# Mutations at a nanobody interface with GTP cyclohydrolase 1

The target was GTP cyclohydrolase 1 from Actinomycetes.

Target sequence: MTTLEIRPRDTVSPIPDTVAAEAAARDFLAALGVDADTPGTLETPGRMARAWAEMLTPREFEMTTFPNDEGYDELVVVGDIPVQSLCEHHMLPFTGAAHVGYLPGDRILGLSKFARVVEMFARRPQVQERLTRQVADWLDEHLAPRGVGVVIEAGHSCMSLRGARATGALTRTTALSGELRSDAALRAEFLSSVGGAR

Starting nanobody, numbered sequentially along the chain: QVQLQESGGGLVQAGGSLRLSCAASGSTYSINAMGWYRQAPGKEREFVAGIIDLGARTYADSVKGRFTISRDNDTVYLQMNSLKPEDTAVYYCAAGLTYLLLKPSNYDYWGQGTQVTVSS

Computed backbone of the complex, before any changes:
């Protein structure tokens, strides 16, 4: 949903400052009573800063599409795309897989670009439902396909670590557009093709 | 309110280069998408290139390999190389609050345009 992407202007730099992040991580650990001065923890603040910066830094890429000169019109599915993101409520990870399908129209997308689109939206604070919709909306816009489907199945650390009822559970979110939403047979074909990816 | 200021247009011989820039100011919301459109006389406004703050870029087929879009915060650039007479148009900067790039309706703010003229 496009209005969910509108946000107030940031008052801090959007570019990660890993030197400042390392210092903050050291203070954070100290405040929580974790001794970061042992042989096993000396590098922990720096490792935290770099790991979190990676999860919050999308990589640049070119969204290259090609004319569908051959007229391919069957369902294309790219499955088991890694999802690694941060729940915006707790900044704890959720990880799993995305499965993307589309019915080609006038444009086709290189297969390697599906993972880049998922990663682009995943490398920021997220809500799984929003991530799913953002990937679908992006592909729908840039491919102008007959239909798009996105399924994300992910486990949330905040649910398992904080004693919520979802220990071991995967959260499944789905976004469909065009014929993959409106045609029951095509929708079933797509959803069945991703049901074996666990 | 949000203002977009283009610069860098002008007259250039075919095969030459120009660099357009556009700075957005005054937005209280994050500008997620920035792009360039162009309109030649008697034609509809067409997409040239777009970039989102997450780093994805896209180009119209007619400019791939010749034009490069880049962005620094709320300033977008268009490096135009190997210019052809067909590139002659008014070039408009656009900024949007969503991540969608290809349709004019995706953009909330527009510049007044800068003329690019490519002579043979």
């Amino acid at each position: 949903m496009t209005t969910l992407e509108i946000r107030p202007r940031d008052t801090v730099s959007p570019i990660p400052d890993t030197v400042a992040a390392e210092a903050a991580a050291r203070d954070f650990l100290a405040a929580l009573g974790v001794d970061a001065d042992t042989p096993g923890t000396l590098e922990t603040p720096g490792r935290m800063a770099r790991a979190w910066a990676e999860m919050l830094t999308p990589r640049e890429f070119e969204m290259t599409t090609f004319p569908n000169d051959e007229g391919y019109d069957e369902l294309v599915v790219v499955g088991d795309i890694p999802v690694q993101s941060l729940c915006e409520h707790h900044m704890l990870p959720f990880t799993g897989a995305a499965h993307v399908g589309y019915l080609p129209g006038d444009r086709i997308l290189g297969l390697s670009k599906f993972a880049r689109v998922v990663e682009m939206f995943a490398r920021r604070p997220q809500v799984q439902e929003r991530l799913t919709r953002q990937v679908a909306d992006w592909l729908d816009e840039h491919l102008a396909p007959r239909g798009v489907g996105v399924v994300i199945e992910a486990g949330h650390s905040c649910m398992s670590l904080r004693g919520a009822r979802a220990t071991g559970a995967l959260t499944r979110t789905t976004a469909l557009s065009g014929e993959l939403r409106s045609d029951a047979a095509l929708r079933a074909e797509f959803l069945s093709s991703v049901g074996g990816a666990r | 309110q949000v203002q977009l200021q283009e610069s860098g247009g002008g007259l250039v011989q075919a095969g030459g280069s120009l660099r357009l820039s556009c700075a957005a100011s005054g937005s209280t919301y994050s500008i997620n998408a920035m792009g360039w459109y162009r309109q030649a006389p008697g034609k509809e406004r067409e997409f040239v290139a777009g970039i989102i703050d997450l780093g994805a870029r896209t180009y119209a087929d007619s400019v791939k390999g010749r034009f490069t879009i880049s962005r620094d915060n709320d300033t977008v650039y268009l490096q135009m190389n190997s210019l052809k007479p067909e590139d002659t148009a008014v070039y408009y900067c656009a900024a949007g609050l969503t991540y969608l790039l290809l349709k004019p309706s995706n953009y909330d703010y527009w510049g007044q345009g800068t003329q690019v003229t490519v002579s043979s």

All structures and binding outcomes described here were computed by a structure prediction model rather than measured.

## CDR1 and the CDR2 backbone

According to the model, Tyr29Arg/Ala56Ser likely diminished binding. In CDR1, Tyr29 had rested against target Ile6 and Arg7, whereas arginine only grazed Arg7. In CDR2, Ala56 had fitted against target Phe61, Met120 and Trp138, a nonpolar patch that serine scarcely reached and may have suited poorly. The binder shifted, gaining a salt bridge to target Arg124 but losing CDR1 backbone hydrogen bonds. The starting design remained the parent sequence.

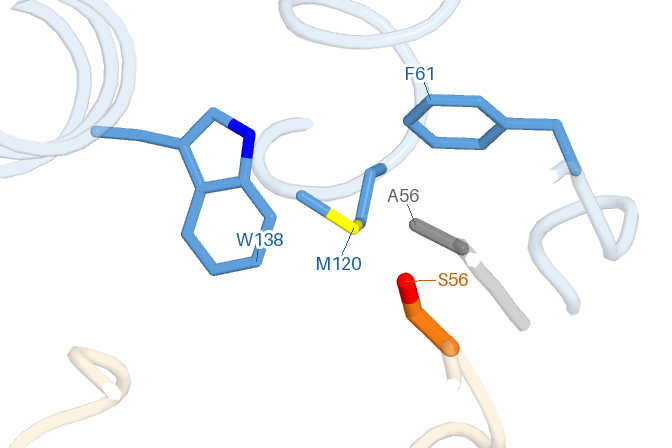
Ala56Ser beside target Phe61, Met120 and Trp138, with the old side chain gray, the new one orange and target residues blue. In every panel, a dashed line is a polar contact in that particular model; a bond that most other predictions lack is treated as absent in the text.

For Ser27Met/Ser30Lys/Arg57Val, the predicted effect on binding was strongly unfavorable. In CDR1, both serines had hydrogen-bonded to the target's Arg7–Arg9 segment. Met27 found no stable partner, while Lys30 lay against target Arg9 and near Arg124, possibly causing repulsion. In CDR2, Val57 preserved the backbone pairing with target Phe61 and Met63, but the pose moved and binder Ala56 left target Trp138.

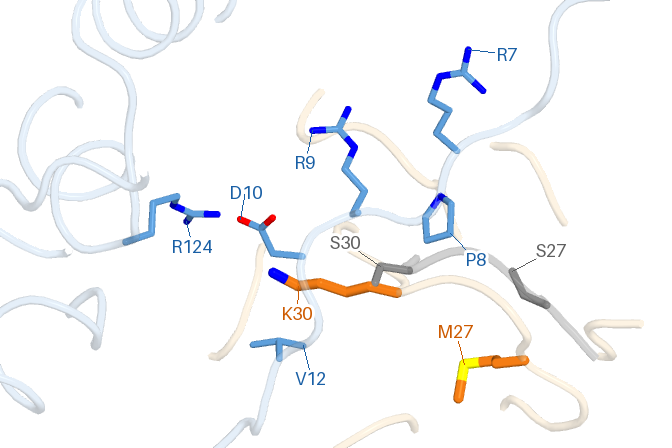
Ser30Lys and Ser27Met with target Arg7, Pro8, Arg9 and Arg124.

With Gly55Asn/Leu102Tyr in the binder, predicted binding went down. Asn55 retained glycine's backbone bond to target Phe61 and added contact with Arg59 and Glu60. In CDR3, Tyr102 still lay against target Glu141 and His142 but lacked leucine's backbone bond to Glu141. The added bulk may have caused the accompanying shift, which broke CDR1 backbone bonds.

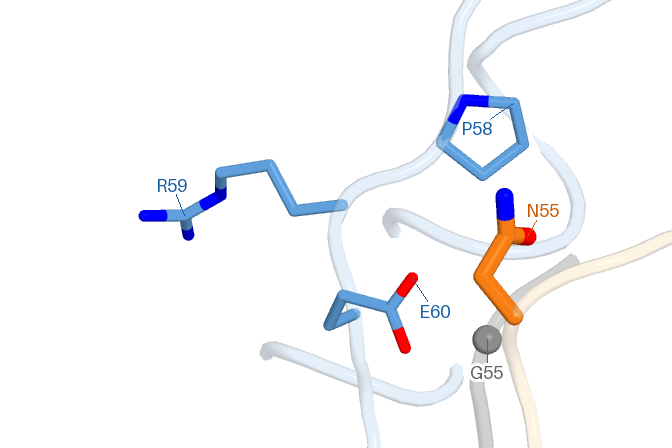
Gly55Asn beside target Pro58, Arg59 and Glu60.

The model indicated that Ala56Tyr/Arg57Phe/Lys103Arg likely weakened binding greatly. It could not place this variant reliably, so the new contacts were unknown. Tyrosine may have been too large for the space Ala56 occupied against target Phe61, Met120 and Trp138. However, the other mutations also altered residues whose backbones bonded to the target, Arg57 to Phe61 and Met63, and Lys103 to Glu141.

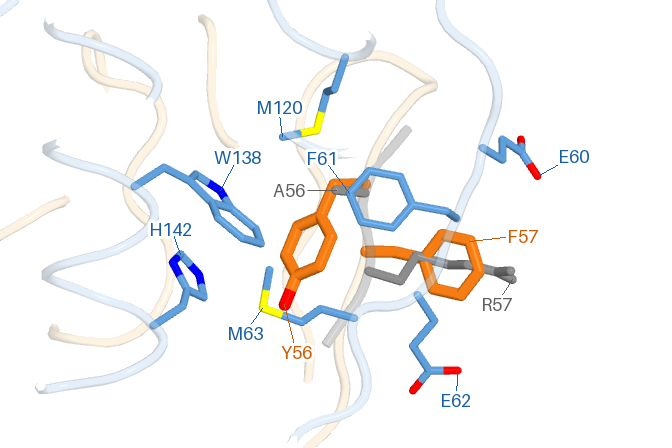
Ala56Tyr and Arg57Phe with target Phe61, Met63, Met120 and Trp138.

The computed effect of Tyr29Leu/Arg57Lys/Leu102Ser was highly unfavorable for binding, and no dependable pose emerged. The mutations removed the ring that met target Ile6 and Arg7 and the leucine that covered target Glu141 and His142. Keeping a positive charge at binder position 57 did not preserve the complex, although the responsible mutation could not be identified.

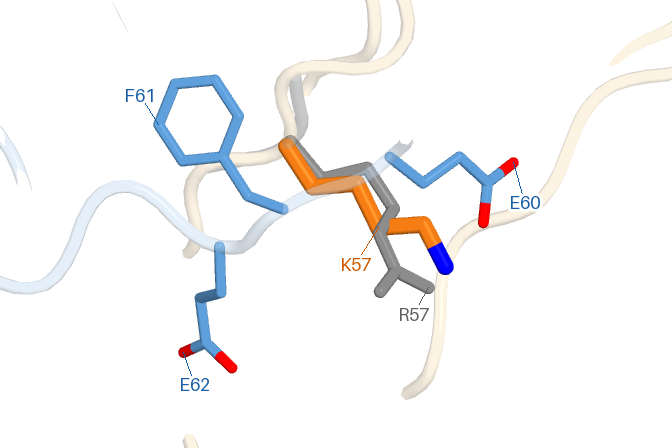
Arg57Lys beside target Glu60, Phe61 and Glu62.

When Tyr29Asp/Ile52Met was introduced, expected binding fell. In CDR2, the flexible Met52 extended isoleucine's contact with target Met120 to Phe121 and Trp138. Asp29, however, made no lasting contact despite the target arginines near CDR1, and that loop lost backbone bonds as the binder moved. Broader nonpolar contact apparently did not compensate.

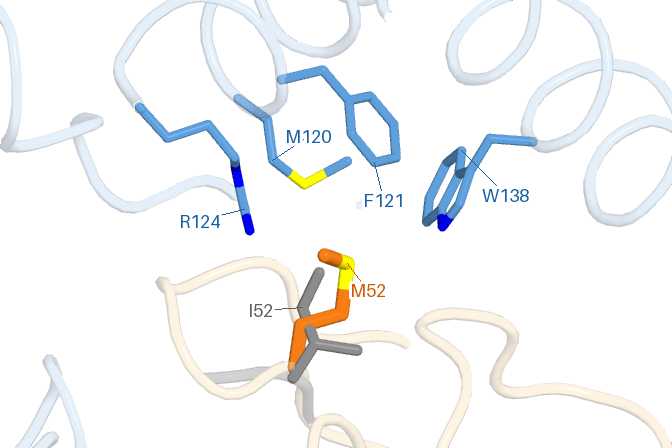
Ile52Met with target Met120, Phe121 and Trp138, the old binder laid onto the new pose.

By the model's account, Tyr29Arg/Ser30Arg likely had little effect on binding, and the parent sequence was kept. Neither arginine engaged the target steadily. The contacts of Tyr29 and Ser30 with target Ile6–Pro8 disappeared, as did neighboring backbone bonds to Arg9 when the pose changed. This suggested that the original CDR1 contacts were dispensable and did not by themselves explain the earlier losses.

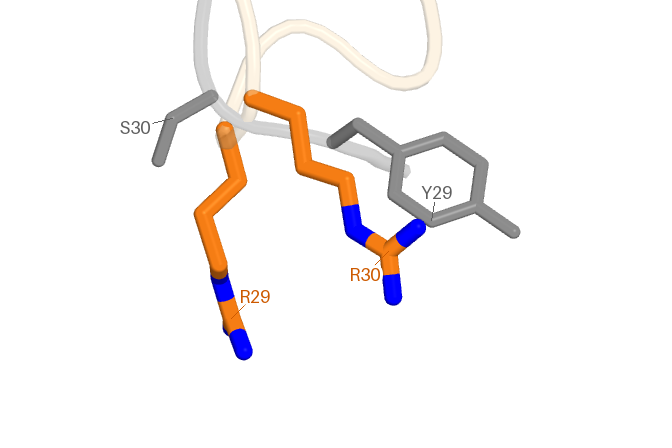
Ser30Arg and Tyr29Arg, the old binder laid onto the new pose, with no target residue close enough to draw.

## CDR2 and CDR3 beside the target helices

For Leu54Asn/Leu100Tyr/Leu102Phe, the modelled effect on binding was strongly unfavorable, with no trustworthy pose. In CDR2, Leu54 had lain against target Pro58, Met120 and Phe121, a hydrophobic surface probably ill suited to asparagine. In CDR3, rings replaced the leucines that met target Trp138, Glu141 and His142. The individual effects could not be separated.

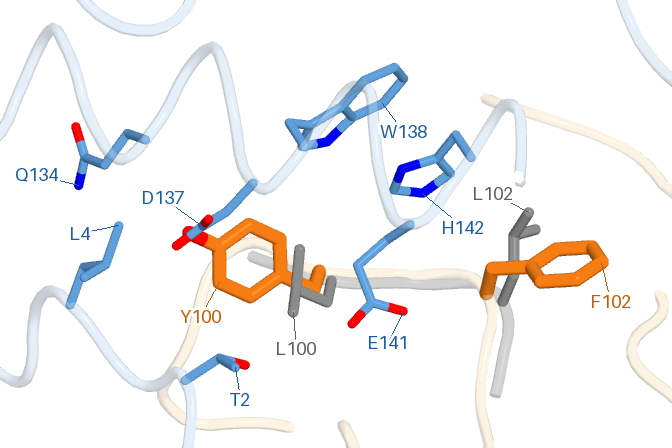
Leu100Tyr and Leu102Phe with target Asp137, Trp138, Glu141 and His142.

With Asp53Ile/Leu100Tyr in the binder, predicted binding went up, and this variant became the parent sequence. In CDR2, position 53 exchanged a salt bridge with target Arg7 for a backbone bond to Arg124. Tyr100 spread beyond leucine's partners, target Trp138 and Glu141, to Asp137 and His142, and binder Leu101 gained a backbone bond to His142. The binder repositioned and shed CDR1 contacts, suggesting that a closer hold on the helices mattered more. Tyrosine at position 100 was evidently tolerable without the preceding variant's other mutations.

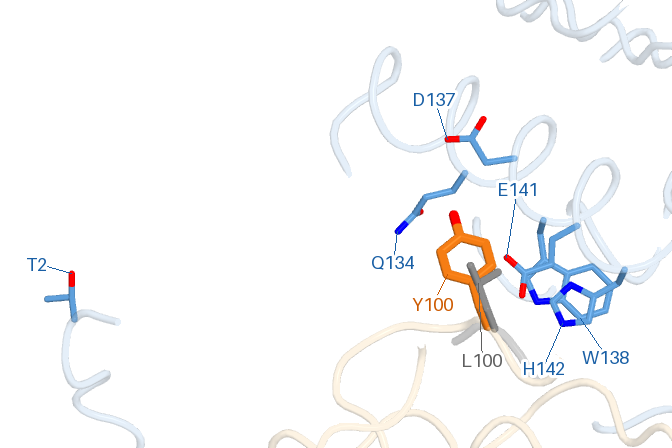
Leu100Tyr with target Asp137, Trp138, Glu141 and His142.

According to the model, Ile52Trp/Leu54Pro likely reduced binding sharply. No reliable complex was obtained. Ile52 had contacted target Met120 and Trp138, and Leu54 had contacted target Pro58. Tryptophan may have crowded the first site, while proline may have distorted the turn leading into the CDR2 backbone pairing.

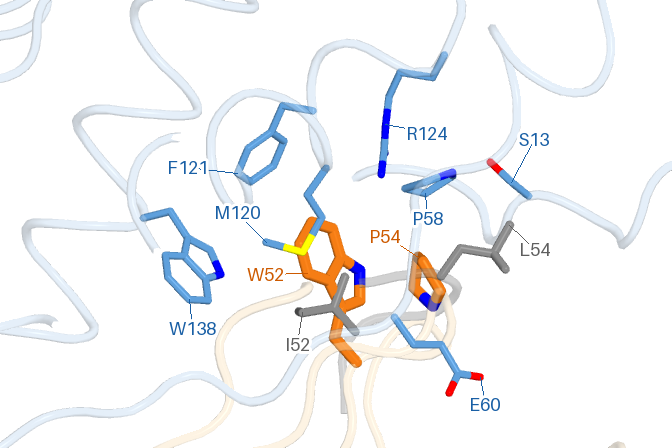
Ile52Trp and Leu54Pro with target Pro58, Met120, Phe121 and Trp138.

The predicted effect of Thr28Met/Asn106Ser was roughly neutral for binding, so the parent sequence stood. In CDR1, Met28 reached target Val12, where threonine had made no stable contact. In CDR3, the shorter Ser106 lost asparagine's hydrogen bond to target Glu141. These changes either offset one another or each mattered little.

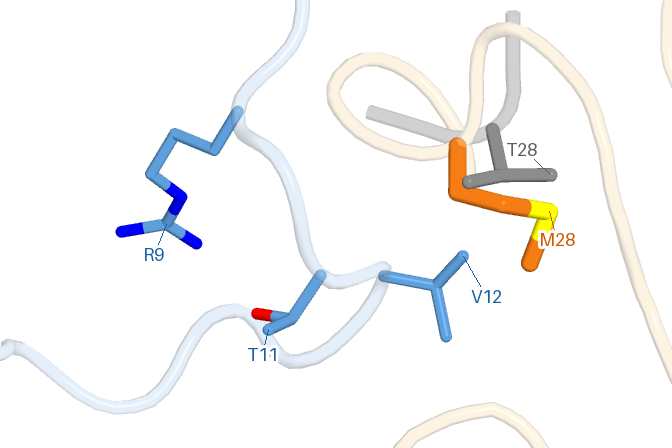
Thr28Met beside target Arg9, Thr11 and Val12.

When Tyr29Arg/Arg57Ser/Lys103Thr was made, expected binding dropped steeply, and the pose became uncertain. Tyr29 had leaned on target Arg9, and Lys103 had only brushed target Glu141. Arg57 had by now added a salt bridge with target Glu60 to its backbone pairing, which serine could not reproduce. Every variant replacing Arg57 had fared much worse, implicating that residue without isolating it.

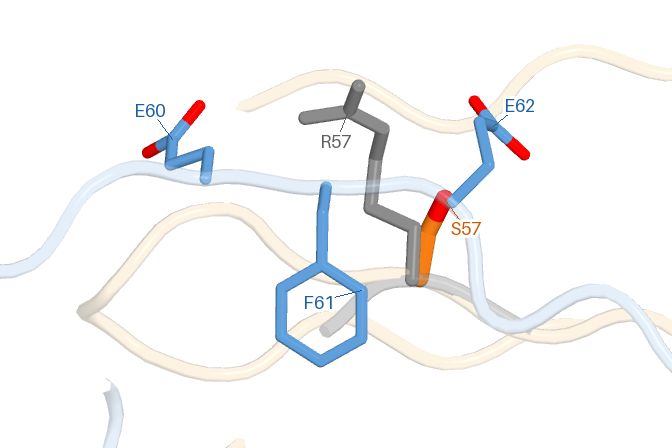
Arg57Ser with target Glu60, Phe61 and Glu62, the variant laid onto the earlier design's pose.

The model suggested that Ile31Val/Gly55Asn likely diminished binding severely. In CDR1, Val31 lost isoleucine's marginal contact with target Val12. Asn55 kept the backbone bond to target Phe61, touched Pro58 and hydrogen-bonded to the Arg59 backbone, but binder Ala56 parted from target Trp138. A side chain at position 55 may therefore have displaced its neighbor from the hydrophobic patch.

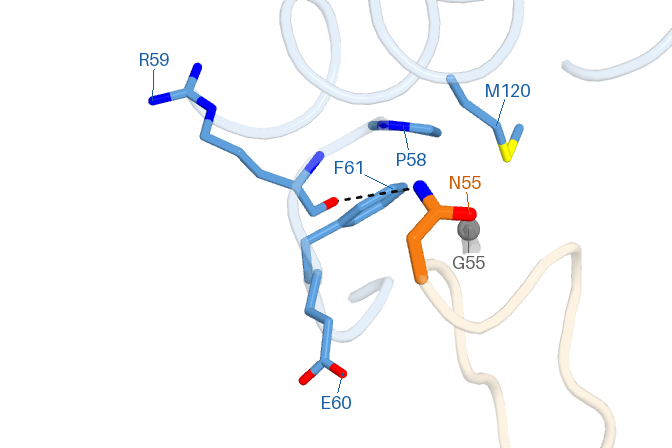
Gly55Asn with target Pro58, Arg59, Phe61 and Met120.

For Ile53Leu/Tyr99Ile/Leu101Thr, the computed effect on binding was highly unfavorable, and the binder could not be positioned with confidence. In CDR3, Tyr99 had lain against target Phe121 and Arg124, hydrogen-bonding to Arg124 and, through its backbone, to Trp138. Isoleucine lacked both ring and hydroxyl, making this a plausible cause. Ile53 and Leu101 had bonded to target Arg124 and His142 through their backbones, but their replacement may also have contributed.

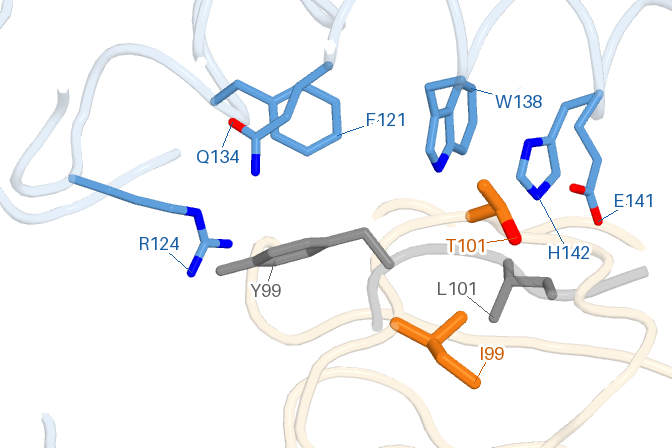
Tyr99Ile and Leu101Thr with target Phe121, Arg124, Trp138 and His142, the variant laid onto the earlier design's pose.

## The flanks of CDR2 and the neighboring loops

With Tyr29Ser/Thr58Ile in the binder, predicted binding rose, and the variant became the parent sequence. Ser29 gave up tyrosine's contact with target Arg9. In CDR2, Thr58 had barely reached target Met63, whereas Ile58 nestled against Met63, Trp138 and His142. Extending this largely nonpolar contact was the likelier source of the gain. Binder Lys103 also formed a salt bridge with target Glu141, while Tyr100 left target Asp137 and Asn106 lost its bond to Glu141.

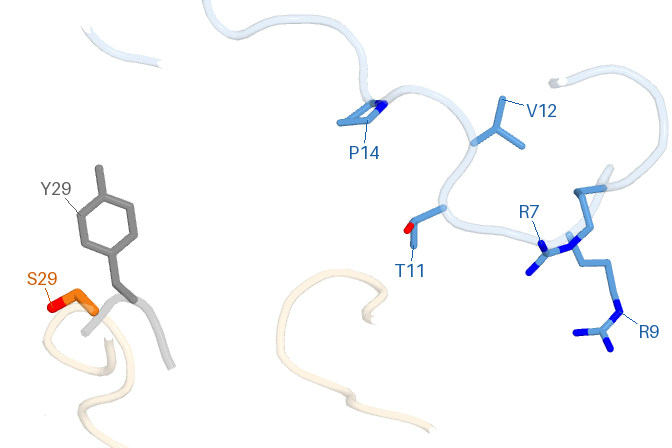
Tyr29Ser with target Arg7, Arg9, Thr11 and Val12.

By the model's account, Ser27Arg/Tyr59Lys/Asn106His likely enhanced binding, and this variant was carried forward as the parent sequence. Position 27 had no steady partner before or after mutation, and Lys59 touched target Glu62 less than tyrosine had. His106 lay against target Glu141, which asparagine had only skimmed. Binder Ile31 and Ile53 also settled against target Val12, and Arg57 against target Glu62. Added positive charge may have complemented the acidic surface, but no single mutation could be credited.

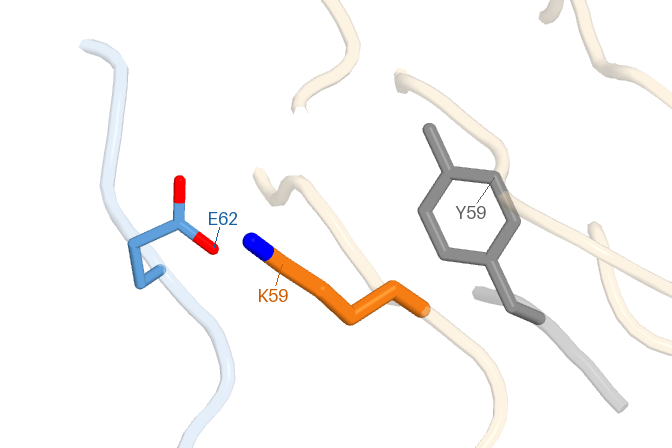
Tyr59Lys beside target Glu62.

The predicted effect of Ser29Gly/Leu54Phe/Gly55Asn was strongly unfavorable for binding. Ser29 had come to touch target Arg9, and glycine lost that contact. Phe54 met target Pro14 and Ile15 instead of Pro58. Asn55 kept its backbone bond to target Phe61 and pressed against Pro58, Phe61 and Met120, while binder Ala56 again left target Trp138. New contacts elsewhere, including binder Ile52 with Trp138, apparently could not offset this rearrangement of the turn.

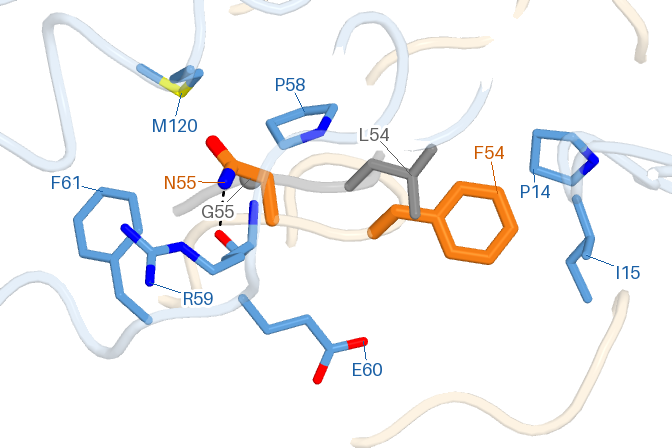
Leu54Phe and Gly55Asn with target Pro14, Ile15, Pro58, Phe61 and Met120.

When Leu54Phe/Gly55Ala/Leu101Ser was introduced, expected binding fell sharply, leaving no credible pose. The original residues had supplied contact with target Pro58 and backbone bonds to target Phe61 and His142, respectively. Even alanine may have been too large for position 55, although the accompanying mutations prevented a firm conclusion.

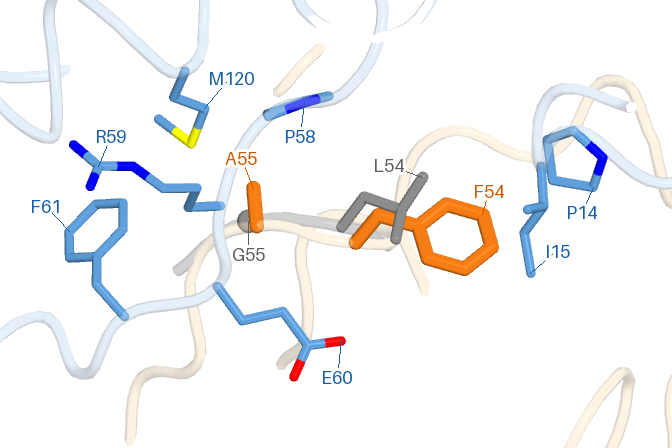
Leu54Phe and Gly55Ala with target Pro58, Arg59, Phe61 and Met120.

## The interface as a whole

The best design combined Ser27Arg/Tyr29Ser/Asp53Ile/Thr58Ile/Tyr59Lys/Leu100Tyr/Asn106His. Its interface was modelled with confidence, and its predicted binding was far better than that of the starting nanobody.

Final sequence: QVQLQESGGGLVQAGGSLRLSCAASGRTSSINAMGWYRQAPGKEREFVAGIIILGARIKADSVKGRFTISRDNDTVYLQMNSLKPEDTAVYYCAAGLTYYLLKPSHYDYWGQGTQVTVSS

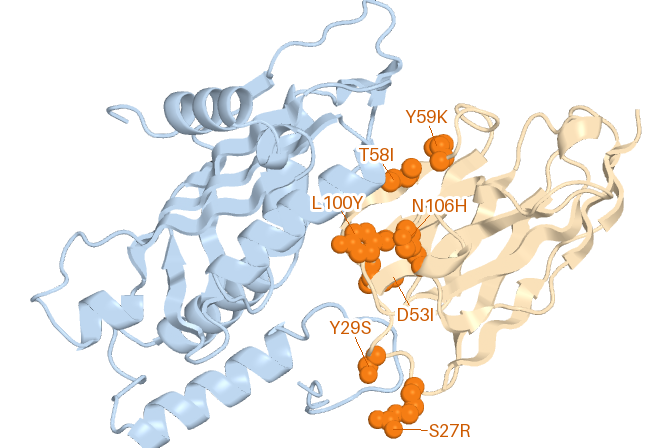
The final complex, with the target pale blue, the binder pale orange and side chains that differ from the start as orange spheres.

The predictions favored an interface carried by CDR2 and CDR3. In CDR2, the backbones of Gly55 and Arg57 paired with target Phe61 and Met63, and the arginine side chain formed salt bridges with target Glu60 and Glu62. The preferred surrounding residues were aliphatic: Ile52 at target Met120, Ile53 at Val12, Leu54 at Pro58, the small Ala56 at Phe61 and Trp138, and Ile58 at Met63, Trp138 and His142.

In CDR3, the predictions favored tyrosine at position 99, against target Phe121 and Arg124, and at position 100, against target Trp138, Glu141 and His142. Binder Leu101 and Leu102 engaged target His142, while Lys103 and His106 complemented target Glu141. CDR1 was more tolerant, although its Thr28 ultimately hydrogen-bonded to the target's Asp10–Val12 backbone.

The changes to avoid were any side chain at binder position 55, polar or bulky residues at 56, and replacement of Leu54, Arg57 or, on thinner evidence, Tyr99 and the CDR3 leucines. Because all were tested alongside other mutations, these cautions remained inferences. Overall, the predictions favored a compact CDR2 turn, nonpolar coverage around target Trp138 and positive charge facing the nearby glutamates.